The binder, an antibody Fv, covered a surface of a bacterial replication protein formed by a short helical stretch, parts of the strands, and neighboring loops that mix acidic and aromatic side chains. Structures and outcomes alike came from computation, and nothing was measured.

Target sequence: MSSYEYQSVMNNTKWQEIRNAMNDCSINTIWRIQNFKTKYISNWDGDWFYHFKGNYKSIEWLEIKIENLEEKDQLINILRTINVPGEAKGDVIKVYGYVQNSNSVNYL

Starting design: VH: QVQLVQSGAEVKKPGASVKVSCKAFGYTFTKYNIHWVRQAPGQGLEWVGWIKVTFDVANYAQKFQGRVTMTRDTSISTAYMELSRLRSDDTAVYYCARSKNKLSPLDIWGQGTMVTVSS VL: DIQMTQSPSSVSASVGDRVTIACRASESVKKHLNWYQQRPGKAPQLLIYAASKLQSGVPSRFSGSGSGTDFTLTINSLQPEDFATYYCQQSKYSPWTFGGGTKLEIK

The two are predicted to dock like this:
């Protein structure tokens, strides 16, 4: 990769807030992450408290999958209180850990 | 009537595997998650893990990680728990139970399946 | 893991008595605390959820209270059918954990 730059758009506090909020809410969700350096995408996981813990600087993006589209707005509202960069498509909400410097950063 | 019906008792030797089934009746199977809880003779309750039925994604207590697999077949409203490399201290009654979501109680329990591990 | 400590481990009481069972969590579970009754040879049955809410079909002599780390189950006017073991259980953190149980014996 040449001198092309990425910017971190999250911090450990916001990742921890997501972890706690998802653990505290009743909405059934699963999540997966992409590693920024290796580009490996994890398996889907349902455990927020013990499995979504630490090593947050490695997260290029987080995807949160919901069971019911009726709960989508409720989940988006939770994430908006944390003020996270991301987007929602269908039953998946994506939260960005890194974006290219040339791109505008959209927030949920 | 809402109920969970489990497969019958099993006797196994150490090192073997066991697969217990849990069939749901009287409710929409995919609207609930299935947990597995075990109870050794004369002992308390121990959570083994759960499966999010709609997603087909399971999570296990660390003690069982690597030895337990939880699956389901939505076409027959049935959940399964398979425990491998059995030891004598895996002797227990294994219950399935449902919850609406991760914060909800276990409101309906199966009748239990006795698994005995002896040489 | 969240440790759930029940006390007492057993209690003997007479029909008509008031019995209180305590449950303490090692960390706050807010109101995500449930109580189950297990009669000998039977599966557990839900009594109380969300610390204080009575499950449908459970007699009103059962009640629960508390939040955070300290919870109680109370049985008013004990009946012969209440001979059982009682478990508290937290549902806030995975893995879900149970108290060690309280065996209620009728004198």
């Amino acid at each position: 990769m040449s001198s092309y730059e990425y910017q971190s758009v999250m911090n450990n506090t916001k990742w921890q807030e997501i972890r706690n909020a998802m653990n505290d809410c009743s909405i059934n969700t699963i999540w997966r992450i992409q590693n920024f350096k290796t580009k490996y995408i994890s398996n889907w996981d349902g455990d927020w408290f013990y499995h979504f813990k630490g090593n947050y600087k490695s997260i290029e993006w987080l995807e949160i999958k919901i069971e019911n589209l009726e709960e989508k707005d409720q989940l988006i509202n939770i994430l908006r209180t944390i003020n996270v960069p991301g987007e929602a498509k269908g039953d998946v909400i994506k939260v960005y850990g890194y974006v290219q410097n040339s791109n505008s950063v959209n927030y949920l | 009537q809402v109920q969970l019906v489990q497969s019958g008792a099993e006797v196994k030797k150490p090192g073997a595997s066991v697969k217990v089934s849990c069939k749901a009746f009287g409710y929409t199977f995919t609207k609930y998650n299935i947990h597995w809880v075990r109870q050794a003779p004369g002992q308390g309750l121990e959570w083994v893990g759960w499966i999010k039925v709609t997603f087909d994604v399971a999570n296990y207590a660390q003690k069982f990680q690597g030895r337990v697999t939880m699956t389901r077949d939505t076409s027959i409203s049935t959940a399964y728990m398979e425990l491998s490399r059995l030891r004598s201290d895996d002797t227990a009654v294994y219950y399935c139970a449902r919850s609406k979501n991760k914060l909800s109680p276990l409101d309906i329990w199966g009748q239990g399946t006795m698994v005995t591990v002896s040489s | 893991d969240i440790q759930m400590t029940q006390s007492p481990s057993s209690v003997s009481a007479s029909v008509g008595d008031r019995v209180t069972i305590a449950c303490r969590a090692s960390e706050s579970v807010k109101k995500h605390l449930n109580w189950y009754q297990q009669r000998p040879g039977k599966a557990p049955q839900l009594l109380i959820y969300a610390a204080s809410k009575l499950q449908s079909g459970v007699p009103s002599r059962f009640s629960g209270s508390g939040s955070g780390t300290d919870f109680t189950l109370t049985i008013n006017s004990l009946q012969p059918e209440d001979f059982a073991t009682y478990y508290c259980q937290q549902s806030k953190y995975s893995p879900w954990t149970f108290g060690g149980g309280t065996k209620l014996e009728i004198k």

Residues were numbered sequentially along each chain, not by an antibody convention. In the starting model, heavy-chain CDR-H2 lay across target N28 to I30, W44 to D47 and K65 to E67, while CDR-H3 followed the target segment from M22 to N28. The light chain reached target N23, D24 and F49. Each mutant was compared with the parent sequence, meaning the best design up to that point.

Heavy-chain N33Y, in CDR-H1, was predicted to destabilize the complex severely. The original asparagine only grazed target N28, and the mutant could not be placed reliably on the target. Tyrosine is much bulkier, but without a trustworthy pose the cause remained unclear. The starting design stayed the parent sequence.

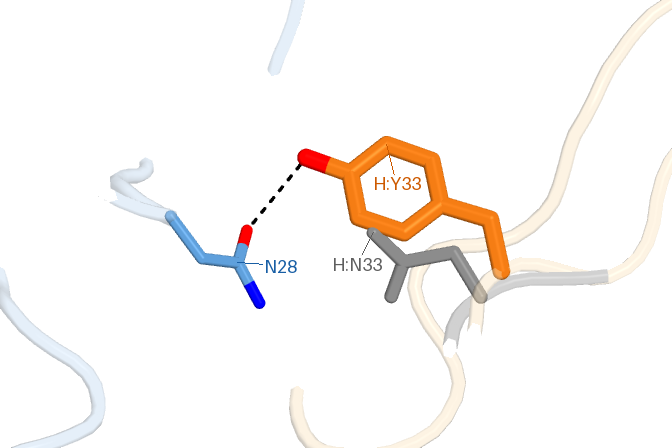
Heavy-chain N33Y near target N28, with the old side chain in gray, the new one in orange and the target in blue. Throughout, dashed lines are the polar contacts of just the one model drawn; the text follows the consensus of the predictions, so the two can differ.

Heavy-chain T54Y, in CDR-H2, was predicted to stabilize the complex. Threonine had both touched and hydrogen-bonded to target E67. Tyrosine kept the packing without the bond, and nearby heavy-chain K52 gained a hydrogen bond to the backbone of target T29. A broad ring against the glutamate, together with that new bond, may have outweighed the loss. The change was carried forward.

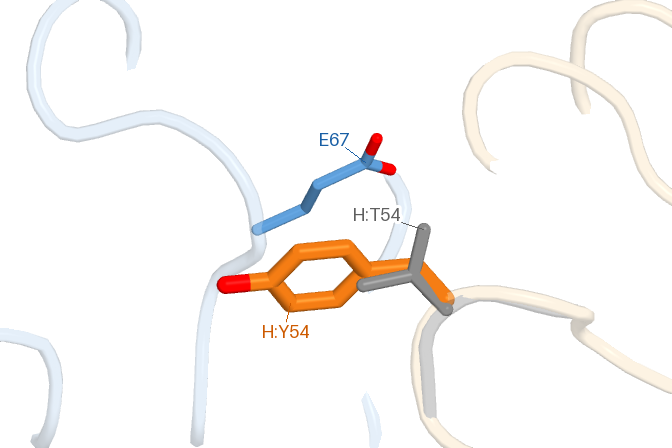
Heavy-chain T54Y beside target E67.

Light-chain Y93F, in CDR-L3, left predicted stability essentially unchanged and was not adopted. Tyrosine had rested against target N23 and F49, whereas phenylalanine met only F49. This suggested that the contact between aromatic residues was the useful one and that the hydroxyl added little.

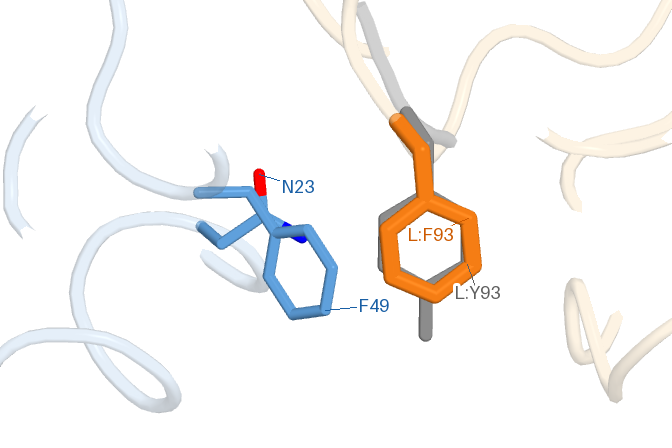
Light-chain Y93F with target N23 and F49.

The mutant combining heavy-chain V57L+N101P+K102Q with light-chain Y93F was predicted to destabilize the complex greatly and was discarded. Heavy-chain L57 still lay against target I30, W44 and D45. In CDR-H3, proline contacted target N28 instead of S26, and glutamine kept the lysine's bonds to the target M22 and N23 backbone while shifting its packing from N23 to S26. Light-chain F93 again touched only target F49. Elsewhere, heavy-chain N33, K52 and N59 lost hydrogen bonds to target N28, T29 and D45, respectively. Proline may have reshaped the loop, but no single change could be blamed.

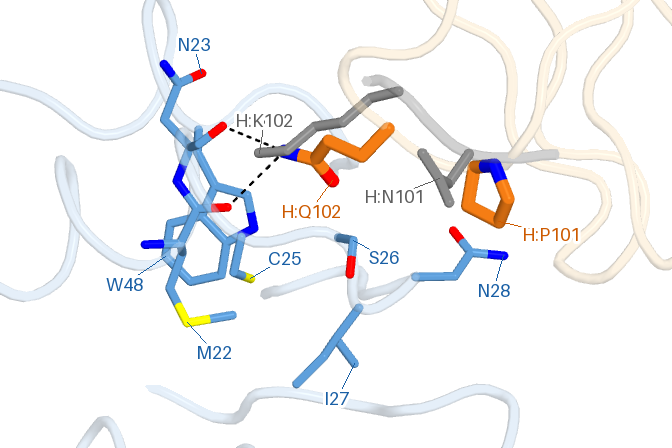
Heavy-chain N101P+K102Q with target residues including M22, N23, S26 and N28.

For heavy-chain F55L+N59L+K102S with light-chain K92E, the prediction was a far less stable complex, and no reliable pose emerged. In the parent sequence, heavy-chain F55 sat against target N28 to I30 and K65 to E67. Heavy-chain N59 hydrogen-bonded to target D45 and G46, and heavy-chain K102 to the target M22 and N23 backbone. Light-chain K92 formed a salt bridge with target D24, which glutamate would be expected to repel. Any of these changes could have contributed, and none was kept.

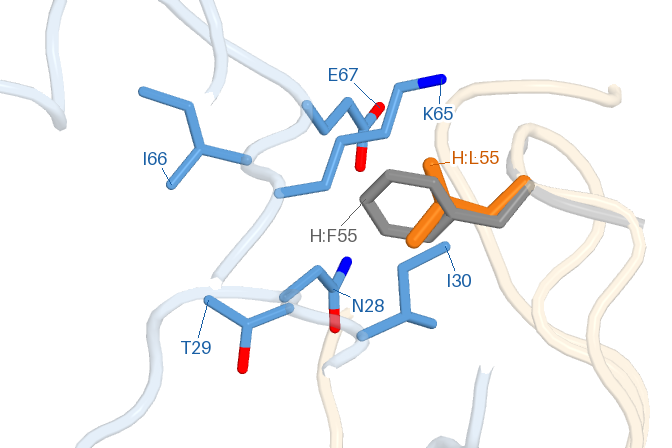
Heavy-chain F55L, overlaid on the earlier design's pose, with target N28 to I30 and K65 to E67.

Heavy-chain N33Y, now made alongside the inherited T54Y, was predicted neither to stabilize nor to destabilize the complex. Asparagine hydrogen-bonded to target N28 in this background, and tyrosine kept that bond while adding packing. Heavy-chain K31 gained a salt bridge with target E67, but the heavy-chain K100 backbone lost its bond to target N28, among other shifts that may have cancelled out. The parent sequence was retained. The contrast with the earlier N33Y mutant indicated that the effect depended on the surrounding sequence.

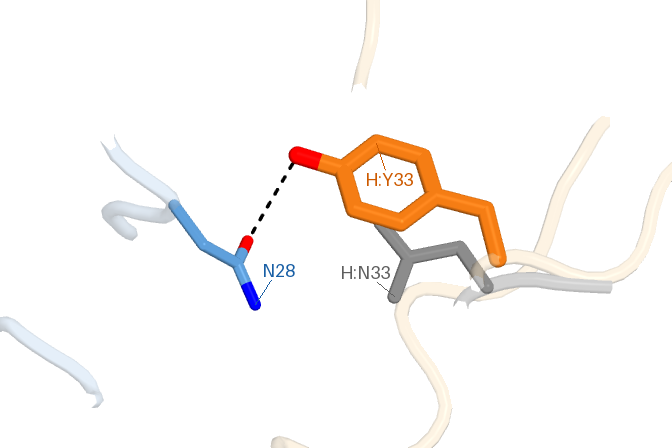
Heavy-chain N33Y next to target N28.

Heavy-chain F55I was predicted to destabilize the complex sharply and was rejected. Phenylalanine had bridged the target segments N28 to I30 and K65 to E67, whereas the isoleucine mutant had no dependable pose. Because isoleucine is also hydrophobic, the site probably depended on the reach and flat shape of the ring.

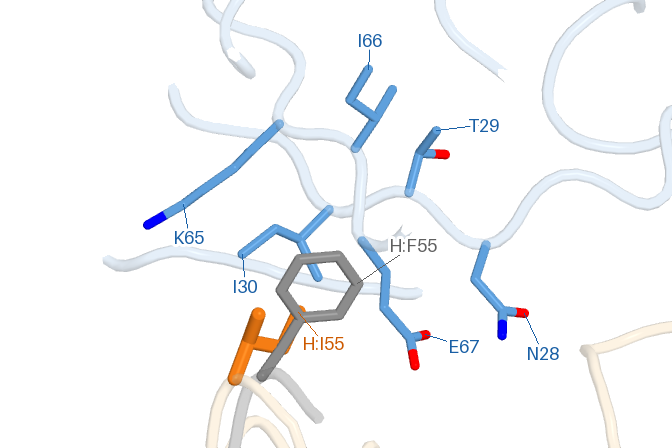
Heavy-chain F55I with target N28 to I30 and K65 to E67.

Together, heavy-chain N33Y and light-chain K31N+K92R+Y93F were predicted to stabilize the complex, and all entered the parent sequence. Light-chain R92 preserved the salt bridge with target D24 and added a hydrogen bond from its own backbone to target N23. Heavy-chain Y33 again added packing to its bond with target N28, light-chain F93 kept target F49 but released N23, and heavy-chain L103 gained contact with target D24. Light-chain position 31 made no lasting contact before or after. Since N33Y and Y93F had each been neutral alone, the gain may have come from K92R, from K31N indirectly, or from the combination.

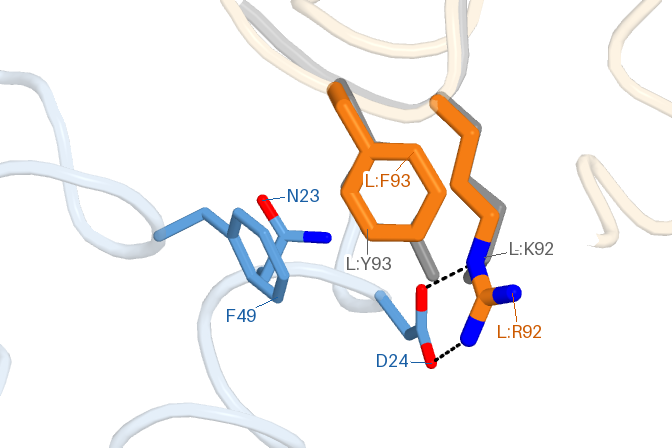
Light-chain K92R+Y93F with target N23, D24 and F49.

A less stable complex was predicted for heavy-chain N59D, in CDR-H2. Asparagine had hydrogen-bonded to target D45 and the G46 backbone. Aspartate still touched G46 but lost those bonds and brought a negative charge close to target D45 and D47. The side chains are nearly the same size, so repulsion and the missing donor were the likely causes. Asparagine was retained.

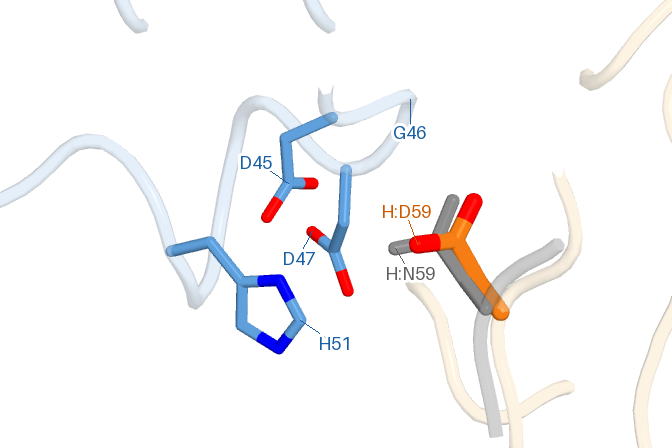
Heavy-chain N59D among target D45, G46, D47 and H51.

Light-chain S94I, in CDR-L3, made no appreciable difference to predicted stability and was set aside. The serine's hydrogen bond to target D47 gave way to packing against the same residue. Heavy-chain K52 lost its bond to the target G46 backbone, and heavy-chain K102 switched a bond from target C25 to N23. The position appeared to accept either a polar or a nonpolar contact.

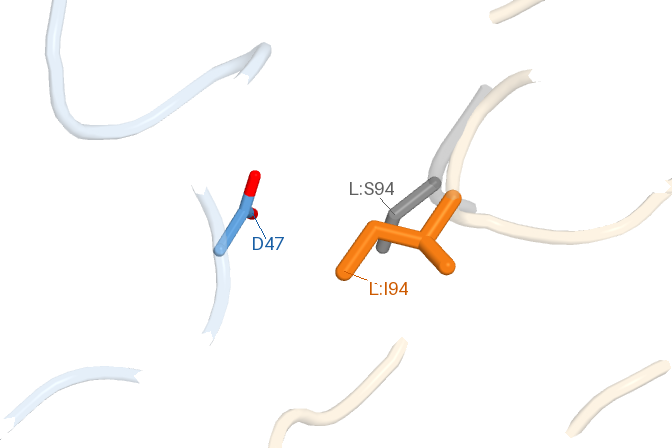
Light-chain S94I beside target D47.

Heavy-chain K52N, in CDR-H2, was predicted to stabilize the complex, and this mutant became the parent sequence. Lysine had hydrogen-bonded to the backbone of target T29 and G46, whereas asparagine only brushed target N28 and E67. Target N28 regained its bond with the heavy-chain K100 backbone but lost its bond with heavy-chain Y33 and its contact with heavy-chain F55. These contacts did not readily explain the gain. One possibility was that confining a long, charged side chain had cost more than its bonds returned.

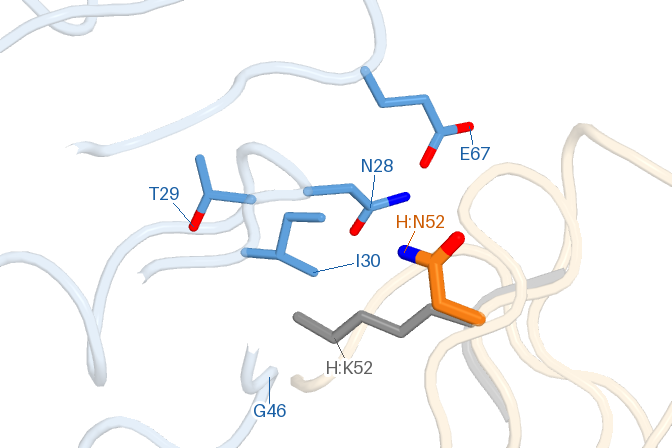
Heavy-chain K52N with target N28, T29, I30, G46 and E67.

In CDR-H3, heavy-chain L103H was predicted to destabilize the complex and was dropped. Leucine had nestled against target D24, C25 and S26. Histidine replaced that packing with hydrogen bonds to the backbone of target N23 and C25, which apparently did not make up for the close nonpolar fit.

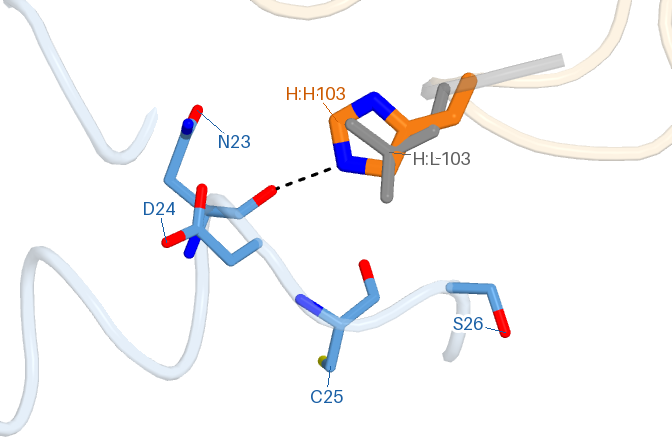
Heavy-chain L103H with target N23 to S26.

Heavy-chain L103Y gave a much less stable predicted complex, so leucine stayed. Tyrosine preserved the packing against target D24, C25 and S26 and added hydrogen bonds to the target backbone from N23 to C25, although light-chain P95 lost contact with target Y50. The local contacts alone did not account for the result. As with histidine, a rigid polar ring may have fitted less well than leucine.

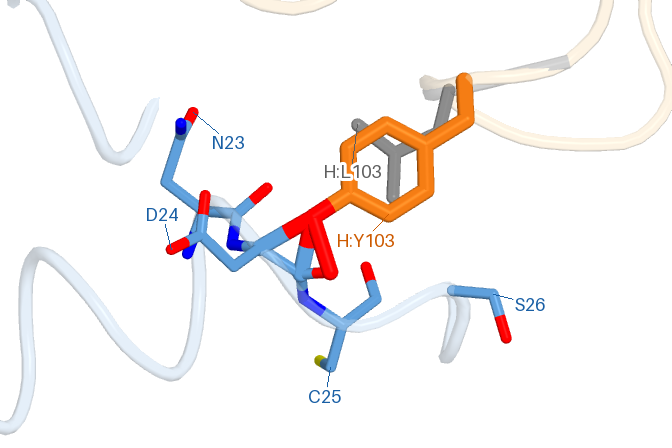
Heavy-chain L103Y alongside target N23 to S26.

Heavy-chain N101Y, also in CDR-H3, was predicted to destabilize the complex strongly and was not carried forward. Both side chains lay against target S26, but their surroundings differed. Target N28 gained hydrogen bonds with heavy-chain Y33 and N52 while losing its packing with that tyrosine and its bond with the heavy-chain K100 backbone. Heavy-chain L103 also left target C25. The larger residue may have displaced the loop, and a new salt bridge between heavy-chain K31 and target E67 did not compensate.

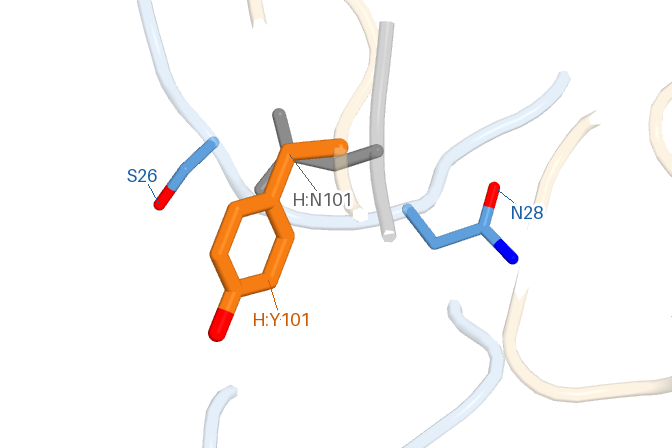
Heavy-chain N101Y with target S26 and N28.

A large destabilization was predicted for heavy-chain N52W. Where asparagine had scarcely reached the target, tryptophan pressed against target N28, T29 and I30. New polar contacts appeared elsewhere, but heavy-chain F55 lost target T29 and heavy-chain L103 lost target S26. The indole probably crowded the interface, consistent with the smallest residue tried here faring best. The parent sequence was kept.

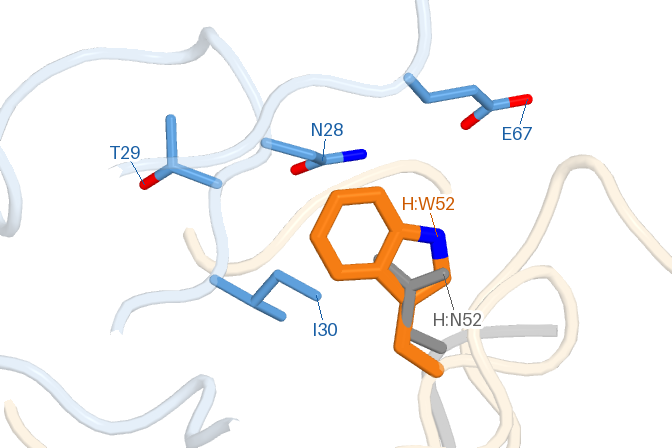
Heavy-chain N52W with target N28, T29, I30 and E67.

Heavy-chain F55V was predicted to destabilize the complex severely and was discarded. Phenylalanine had covered target T29, I30 and K65 to E67, of which valine reached only I30, and light-chain P95 parted from target Y50. Like isoleucine, this smaller branched residue seemed unable to span the two target segments.

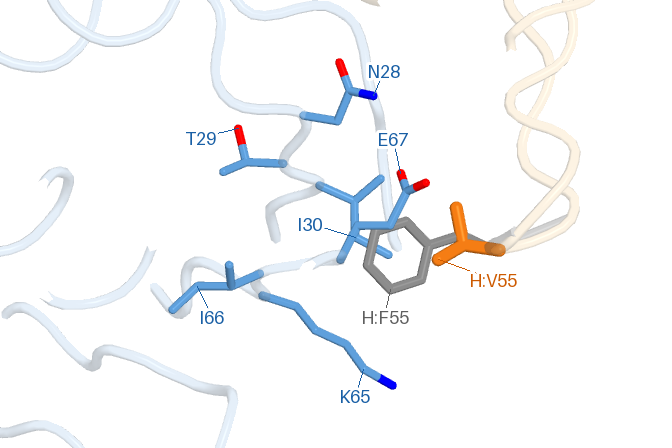
Heavy-chain F55V with target N28 to I30 and K65 to E67.

The best design overall carried heavy-chain N33Y+K52N+T54Y and light-chain K31N+K92R+Y93F. It was predicted to form a far more stable complex than the starting design, with a confidently modelled interface.

Final design: VH: QVQLVQSGAEVKKPGASVKVSCKAFGYTFTKYYIHWVRQAPGQGLEWVGWINVYFDVANYAQKFQGRVTMTRDTSISTAYMELSRLRSDDTAVYYCARSKNKLSPLDIWGQGTMVTVSS VL: DIQMTQSPSSVSASVGDRVTIACRASESVKNHLNWYQQRPGKAPQLLIYAASKLQSGVPSRFSGSGSGTDFTLTINSLQPEDFATYYCQQSRFSPWTFGGGTKLEIK

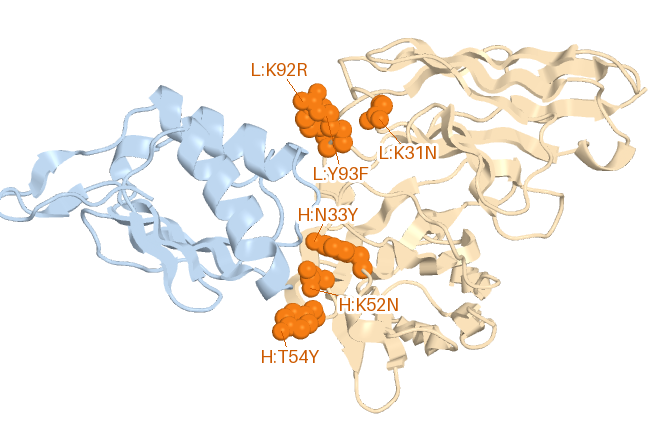
The whole final complex, with the target in pale blue, the binder in pale orange and side chains that differ from the start as orange spheres.

Against this target, the predictions favored aromatic residues around the strands: heavy-chain F55 spanning target T29, I30 and K65 to E67, and heavy-chain Y54 against target E67. They also favored leucine at heavy-chain 103 over target D24 to S26, a neutral hydrogen-bond donor at heavy-chain 59 beside target D45 and D47, and compact asparagines at heavy-chain 52 and 101. Other contacts persisted without being tested in isolation: light-chain K30 and R92 paired with target D24, heavy-chain K102 bonded to the target backbone, and heavy-chain V57 lay against target I30 and W44. Either tyrosine or phenylalanine served at light-chain 93 against target F49.

The predictions disfavored smaller aliphatic residues at heavy-chain 55, negative charge beside the acidic target loop, and bulky rings at heavy-chain 52, 101 and 103, even when those rings brought extra hydrogen bonds.